# Pairing a minibinder with the strand edge of a WGR domain-containing protein

An exposed β-strand poses a chemical problem: its backbone offers hydrogen bonds to almost any partner strand, so recognition must also come from the side chains alongside. Our target, a WGR domain-containing protein (possibly just one domain of it), offers such an edge to an 85-residue minibinder.

Target sequence: MRKHYHGTLLDGTRRIIANALIRVYLANSIKLARIYSEKYNLKSVWGARTKTDEGGSFGFFIETDDYRNKEQAFKVESFKRGFVNMVADEINI

Starting binder: MKKLKSSDYTIMVAGTSEDGNGKDDKLEVFVGINEKVKVTKKFTFKNKKITLTATKNGIVRLTGKLSDISLDELLDIIEEALEEQ

Folding the sequences together gives this model.
Amino acid sequence: MRKHYHGTLLDGTRRIIANALIRVYLANSIKLARIYSEKYNLKSVWGARTKTDEGGSFGFFIETDDYRNKEQAFKVESFKRGFVNMVADEINI
Amino acid sequence: MKKLKSSDYTIMVAGTSEDGNGKDDKLEVFVGINEKVKVTKKFTFKNKKITLTATKNGIVRLTGKLSDISLDELLDIIEEALEEQ
Repeated sequence: MRKHYHGTLLDGTRRIIANALIRVYLANSIKLARIYSEKYNLKSVWGARTKTDEGGSFGFFIETDDYRNKEQAFKVESFKRGFVNMVADEINI
Repeated sequence: MKKLKSSDYTIMVAGTSEDGNGKDDKLEVFVGINEKVKVTKKFTFKNKKITLTATKNGIVRLTGKLSDISLDELLDIIEEALEEQ
């Protein structure tokens, strides 16, 4: 089953942050998650990465069948120079 | 007055949807700051129960029924909670 995690990234002045790198890990680890760019595609995204668009939005898909633990949690990190990195751990998707 | 700068924190408003429709009643807000923070509060805003929990590395997580609350209101709630430390 594919689940869609999506969101928007903002800075401390409540402005969107475009073109920020988003990377997805397994919770409490440095092990990369397997993510997909679309609901039905067969190939995962290399390096578990996506980016925020011009509106500051990002999205990715998780395939629950890729994990033995059906309650597998994740960690989402962001990176853009000049901004505080997001490190949102223990996300349930 | 608190001075808020683009470098003070980063905010992620995100949620999960099935079938890619993007409409969720249970969104989460994460606030990453440059300082270690310990905050856990439960409060009611507009008859909605909201839990604010600090996590590791200066992340503040808001959970609850957030769909009817604007981003500005959510950020005001976070800023007030951080001031009370």

The binder's first strand pairs with the target from H4 to L10, while its helix faces target R14. All structures and outcomes here come from computer prediction, not from experiment. Each round changes the best design so far, which we call the reference.

## 1. Y9T and I33L

Q: In the binder's loops, Y9 has a backbone hydrogen bond to target G12 and rests against it, while I33 grazes target V84. What happens to predicted binding with Y9T and I33L?

A: It improves, and this becomes the reference. T9 keeps the G12 contacts, so the aromatic ring seems dispensable, and L33 has no lasting hold on the target. The contacts do not explain the gain, and neither mutation can be credited alone.

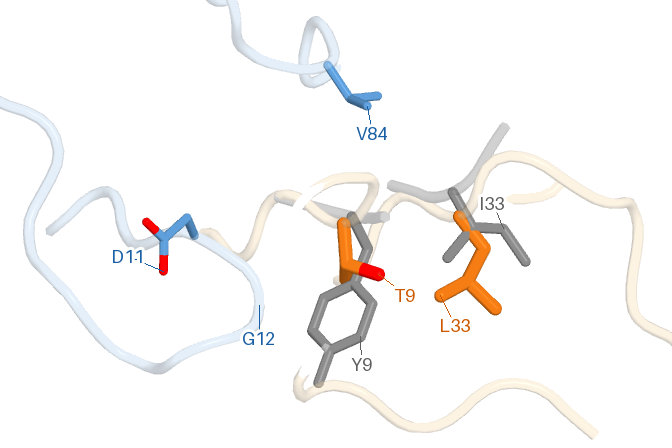
Y9T and I33L near target D11, G12 and V84, with old side chains gray, new ones orange and target residues blue. Here and below, any dashes link polar atoms that lie close in one sampled model; the text goes by what most predictions agree on, which may be fewer bonds.

## 2. G15T

Q: G15, in the binder's pairing strand, meets target H6 through backbone hydrogen bonding alone. Does G15T leave predicted binding better or worse?

A: Better, so we carry it forward. T15 keeps the pairing and adds packing against H6. Threonine's β-branched side chain also favors strands, so it probably steadies a stretch that glycine leaves flexible.

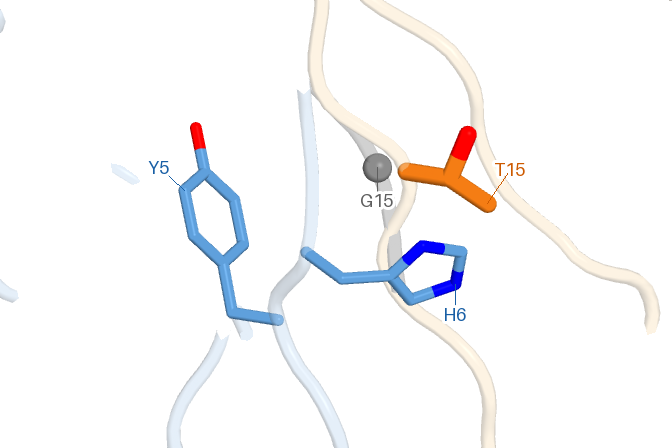
G15T beside target Y5 and H6.

## 3. I11M

Q: Binder I11, in the same strand, pairs with target L10 and packs against L10 and D11. Is I11M predicted to raise affinity?

A: No, predicted affinity falls sharply. M11 holds L10 but releases D11, and binder F30 and I59 lose target M86. A flexible, unbranched chain may brace this strand less well.

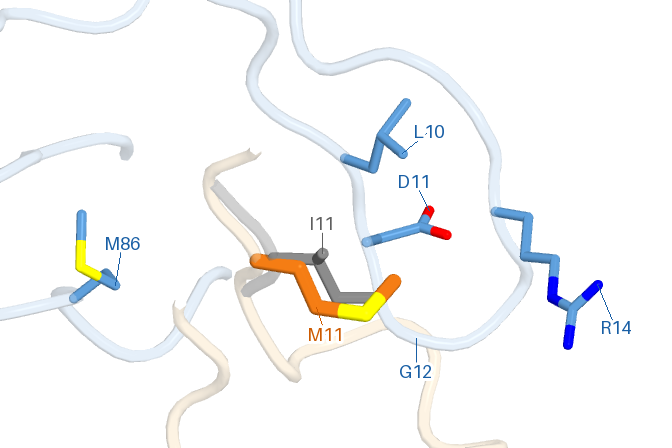
I11M with target L10, D11, G12, R14 and M86.

## 4. A14R

Q: A14, midway along the binder's strand, sits against target Y5. Is the A14R variant modelled as a stronger or weaker binder than the reference?

A: Much weaker. The arginine keeps Y5 and hydrogen-bonds to the backbone of target N92, but binder T15 stops packing on target H6 and binder T16 loses target I93. The long chain probably disturbs its neighbors' fit.

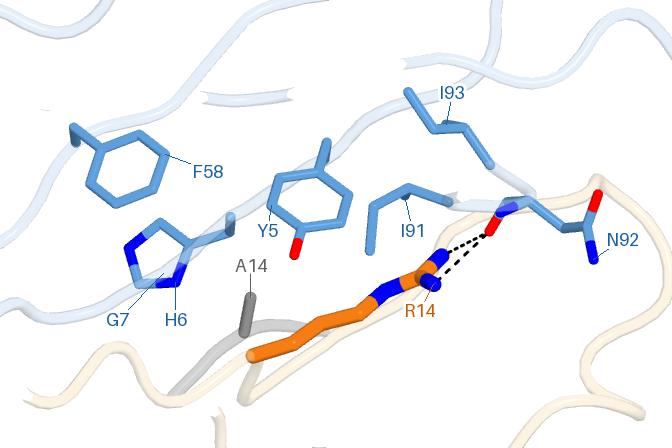
A14R among target Y5, F58, I91, N92 and I93.

## 5. F30V

Q: F30, on the binder's second strand, covers target M86, A88 and I91. Is F30V likely to gain or lose affinity?

A: It is predicted to lose a great deal. V30 only brushes A88 and I91 and no longer reaches M86. Valine is hydrophobic too, but apparently too short to cover this nonpolar patch.

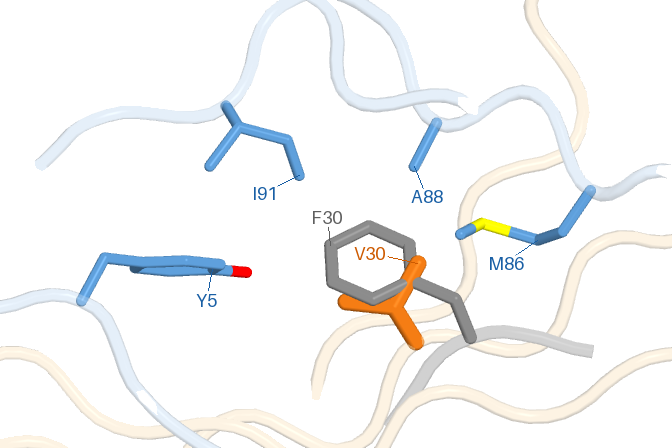
F30V facing target Y5, M86, A88 and I91.

## 6. T15R and E18P

Q: Binder T15 pairs with and packs against target H6. Binder E18, in the following loop, touches target M1 and forms a salt bridge with target K3. What is the likely effect of T15R with E18P?

A: Predicted binding hardly changes, and the reference stays. R15 preserves the H6 contacts, while P18 gives up M1 and K3 and merely skims target R2. The salt bridge may be expendable, unless the mutations offset each other.

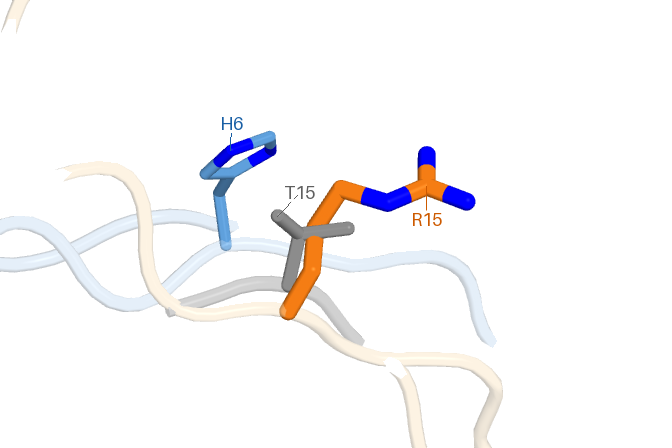
T15R beside target H6.

## 7. I11W

Q: Back to binder I11, lying against target L10 and D11. What happens to modelled binding if we choose I11W?

A: It becomes far weaker. W11 retains L10 but not D11, and binder T9 and I59 lose their packing on target G12 and M86, respectively. The broad ring plausibly fits poorly here, however hydrophobic it is.

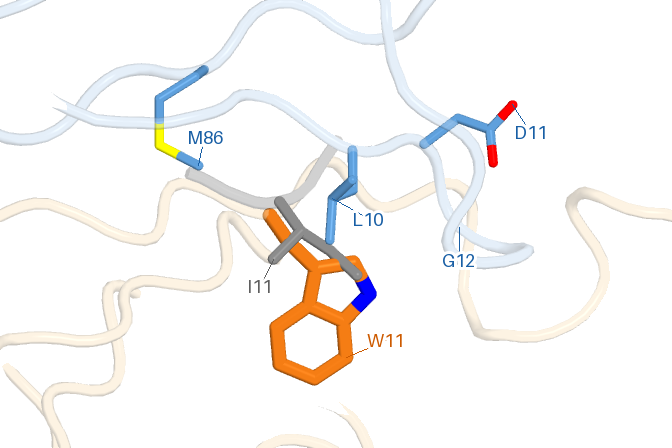
I11W with target L10, D11, G12 and M86.

## 8. I11A and D76S

Q: Binder I11 packs on target L10 and D11, and D76, on the binder's helix, forms a salt bridge with target R14. Do I11A and D76S leave predicted binding better or worse?

A: Far worse. A11 keeps only its backbone pairing, and S76 makes no lasting contact. Nonpolar packing and a charge pair disappear together, so either or both could be responsible.

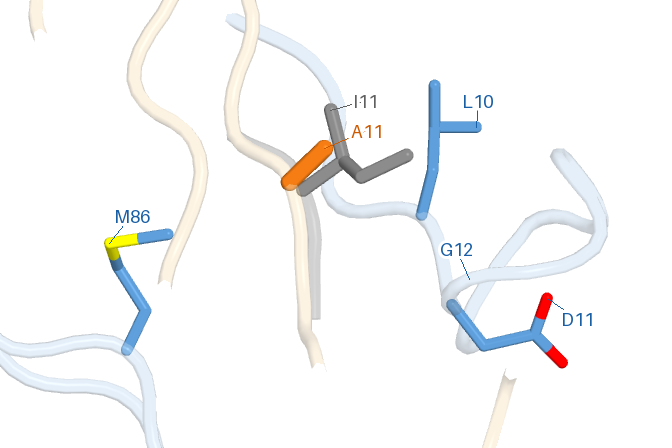
I11A with target L10, D11, G12 and M86.

## 9. V13Y and T15D

Q: Binder V13 pairs with the backbone of target T8, and binder T15 pairs with and leans on target H6. Is V13Y with T15D a predicted gain in affinity?

A: No, computed affinity drops. The backbone pairing survives, but Y13 adds no contact and D15 does not pack on H6. That lost packing, or aspartate's poor strand preference, may matter, though we cannot separate the mutations.

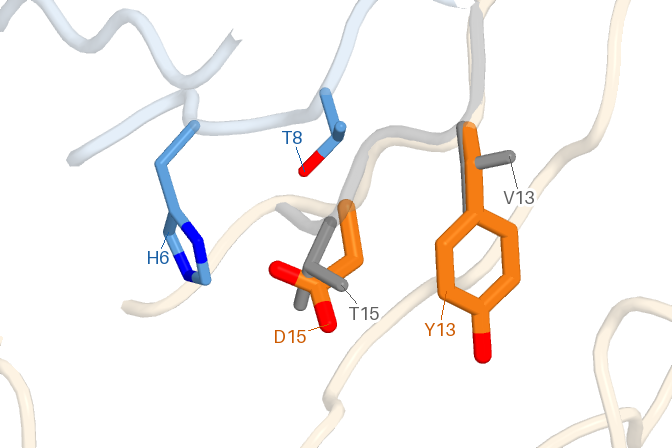
V13Y and T15D opposite target T8 and H6.

## 10. S17Y

Q: S17, at the end of the binder's strand, pairs with target H4 and hydrogen-bonds to target H6. Is S17Y expected to bind more strongly or more weakly?

A: More weakly. Y17 packs against both histidines but loses the hydrogen bond to H6. Farther away, binder D76 and E79 lose their salt bridges with target R14, suggesting that the ring shifts how the binder sits.

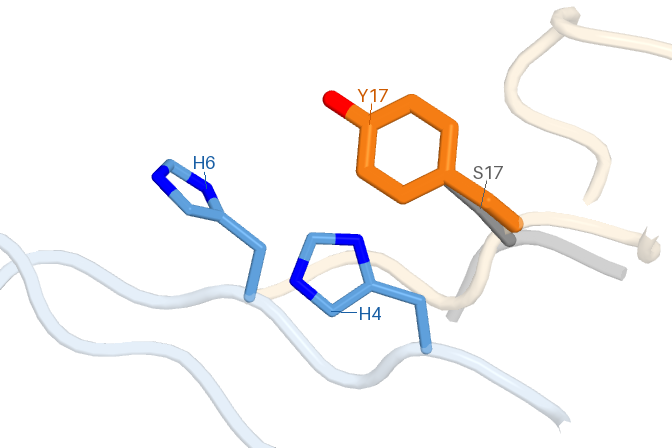
S17Y beside target H4 and H6.

## 11. I11Y and T15N

Q: Binder I11 rests on target L10 and D11, and binder T15 on target H6. Is I11Y with T15N likely to gain or lose affinity?

A: The prediction is a loss. Y11 keeps isoleucine's contacts and also reaches target G12, while N15 still packs on H6. These contacts do not explain the drop, though both mutations remove a strand-favoring β-branch.

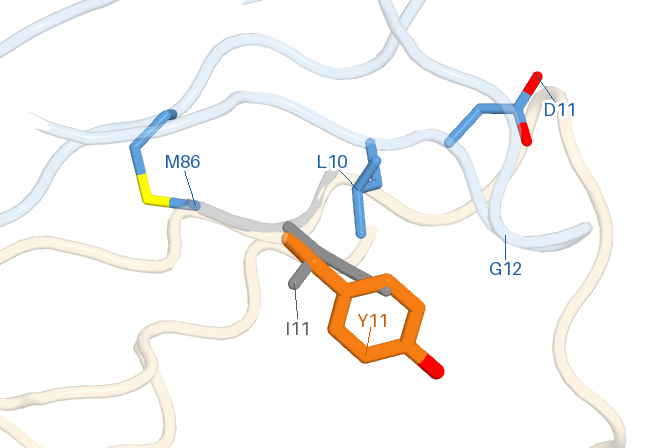
I11Y with target L10, D11, G12 and M86.

## 12. L4F and L75F

Q: Binder L4, in a loop, lightly touches target G12, and L75, in the binder's helix, lies against target R14. What is the likely effect of L4F with L75F?

A: A loss in predicted binding. F4 packs on G12 and F75 stays on R14, but binder D72 loses its backbone hydrogen bond with R14, and binder I59 loses target M86. Either ring might be crowding its surroundings.

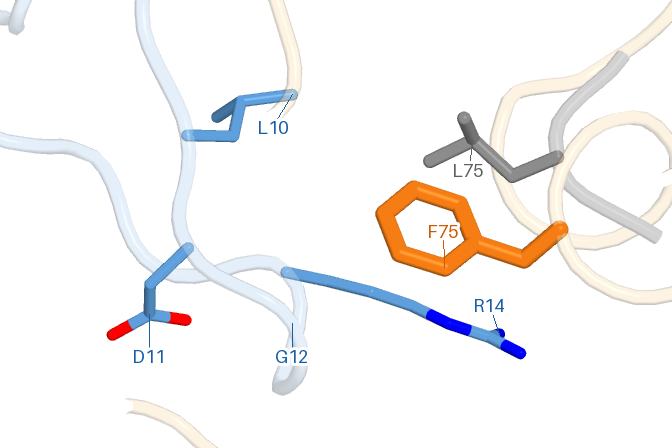
L75F near target L10, D11, G12 and R14.

## 13. I11Q

Q: Binder I11 presents a nonpolar side chain to target L10 and D11. What happens to predicted binding with I11Q?

A: It weakens greatly. Q11 hydrogen-bonds to the backbone of D11 but packs on neither residue. Taken together, the variants here suggest that isoleucine's compact, branched shape matters as well as its hydrophobicity.

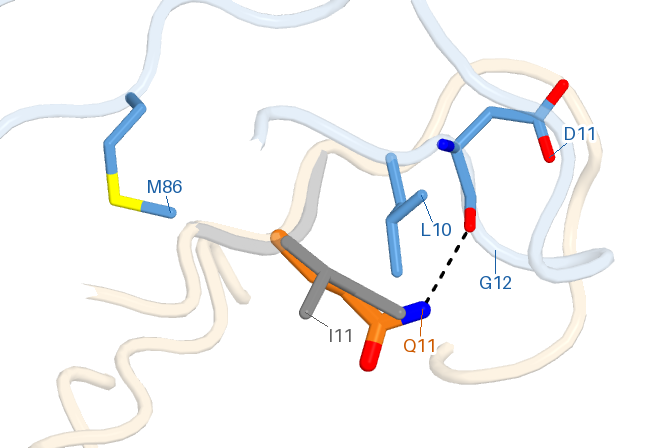
I11Q with target L10, D11, G12 and M86.

## 14. I59V

Q: I59, on the binder's fifth strand, touches target M86 and V87. Does I59V make modelled binding better or worse?

A: Neither; it looks about equal, and the reference keeps isoleucine. V59 holds M86 and lets go of V87, so that contact appears to contribute little.

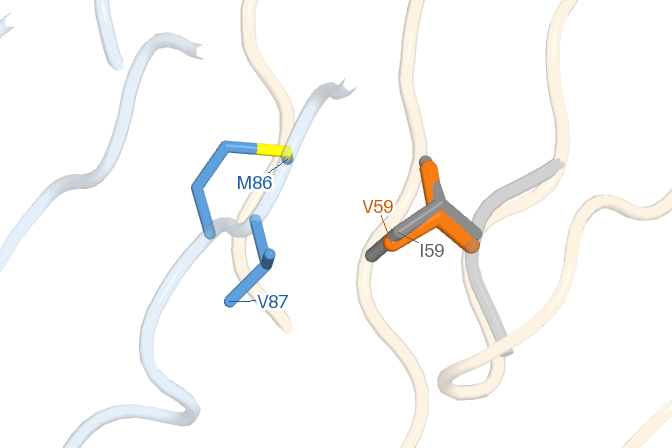
I59V beside target M86 and V87.

## 15. T9E and V39I

Q: Binder T9 hydrogen-bonds through its backbone to target G12 and packs against it. V39, on the binder's third strand, has no lasting target contact. Are T9E and V39I predicted to raise affinity?

A: Yes, predicted affinity improves, giving a new reference. E9 keeps only the backbone bond, and I39 stays off the target. Binder T10 now packs on target V84 instead of M86, and binder T16 regains target K3. A subtle repositioning may help, but we cannot assign it to either mutation.

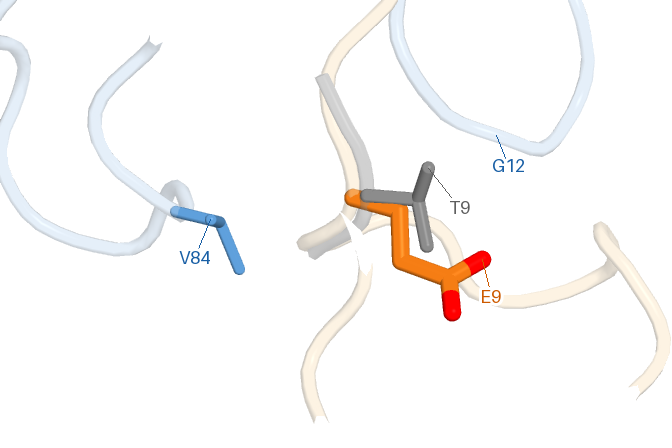
T9E near target G12 and V84.

## 16. T10H

Q: T10, at the start of the binder's strand, packs on target V84 and hydrogen-bonds to its backbone. Is T10H a stronger or weaker binder in the model?

A: Far weaker. H10 touches target I17, S78, F79, F83 and M86 and hydrogen-bonds to S78, yet abandons V84. The new contacts apparently cannot replace threonine's close fit there.

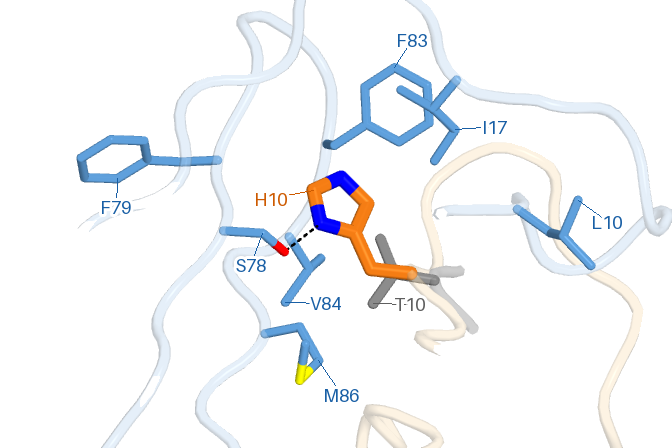
T10H among target I17, S78, F79, F83, V84 and M86.

## 17. T10D and K23Q

Q: Binder T10 holds target V84, while K23, in a binder loop, makes no lasting contact with the target. Is T10D with K23Q likely to gain or lose affinity?

A: It is predicted to lose heavily. Q23 remains uninvolved, while D10 moves its packing and hydrogen bond to target M86, and binder D8 loses its backbone pairing with V84. As with histidine, leaving V84 is a plausible cause, although K23Q is not tested alone.

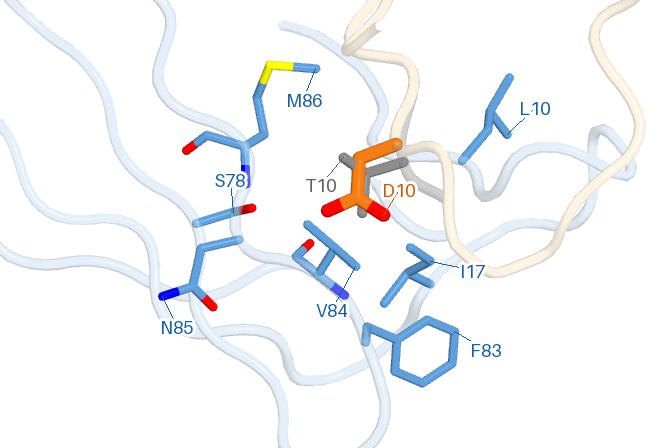
T10D near target F83, V84, N85 and M86.

## What this target wants

The best design is the reference from round 15. It differs from the start by Y9E, G15T, I33L and V39I, and is predicted to bind far better, with a confidently modelled interface.

Final binder: MKKLKSSDETIMVATTSEDGNGKDDKLEVFVGLNEKVKITKKFTFKNKKITLTATKNGIVRLTGKLSDISLDELLDIIEEALEEQ

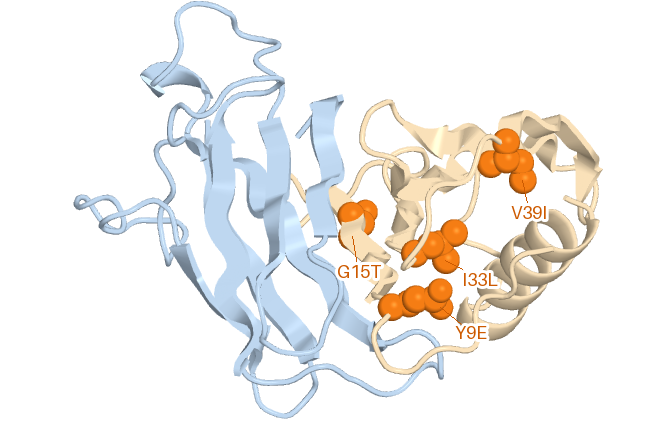
The final complex, with the target pale blue, the binder pale orange and side chains that differ from the start as orange spheres.

The predictions favor a paired strand with compact side chains: binder T10 to hold target V84, I11 against target L10 and D11, A14 against target Y5, and S17 to hydrogen-bond with target H6. At binder position 15 they prefer threonine to glycine, and arginine may be tolerated.

They also favor a large hydrophobic residue, binder F30, over target M86, A88 and I91. Binder M12 lies among target Y5, L9, F58, V76 and M86, and the acidic binder residues D72, D76 and E79 surround target R14, though none of these is tested alone. Binder positions 9 and 59 appear more forgiving.

The predictions argue against replacing T10 or I11, enlarging A14 or S17, and shrinking F30. Here, a larger side chain that adds contacts often costs the fit of the rest of the interface.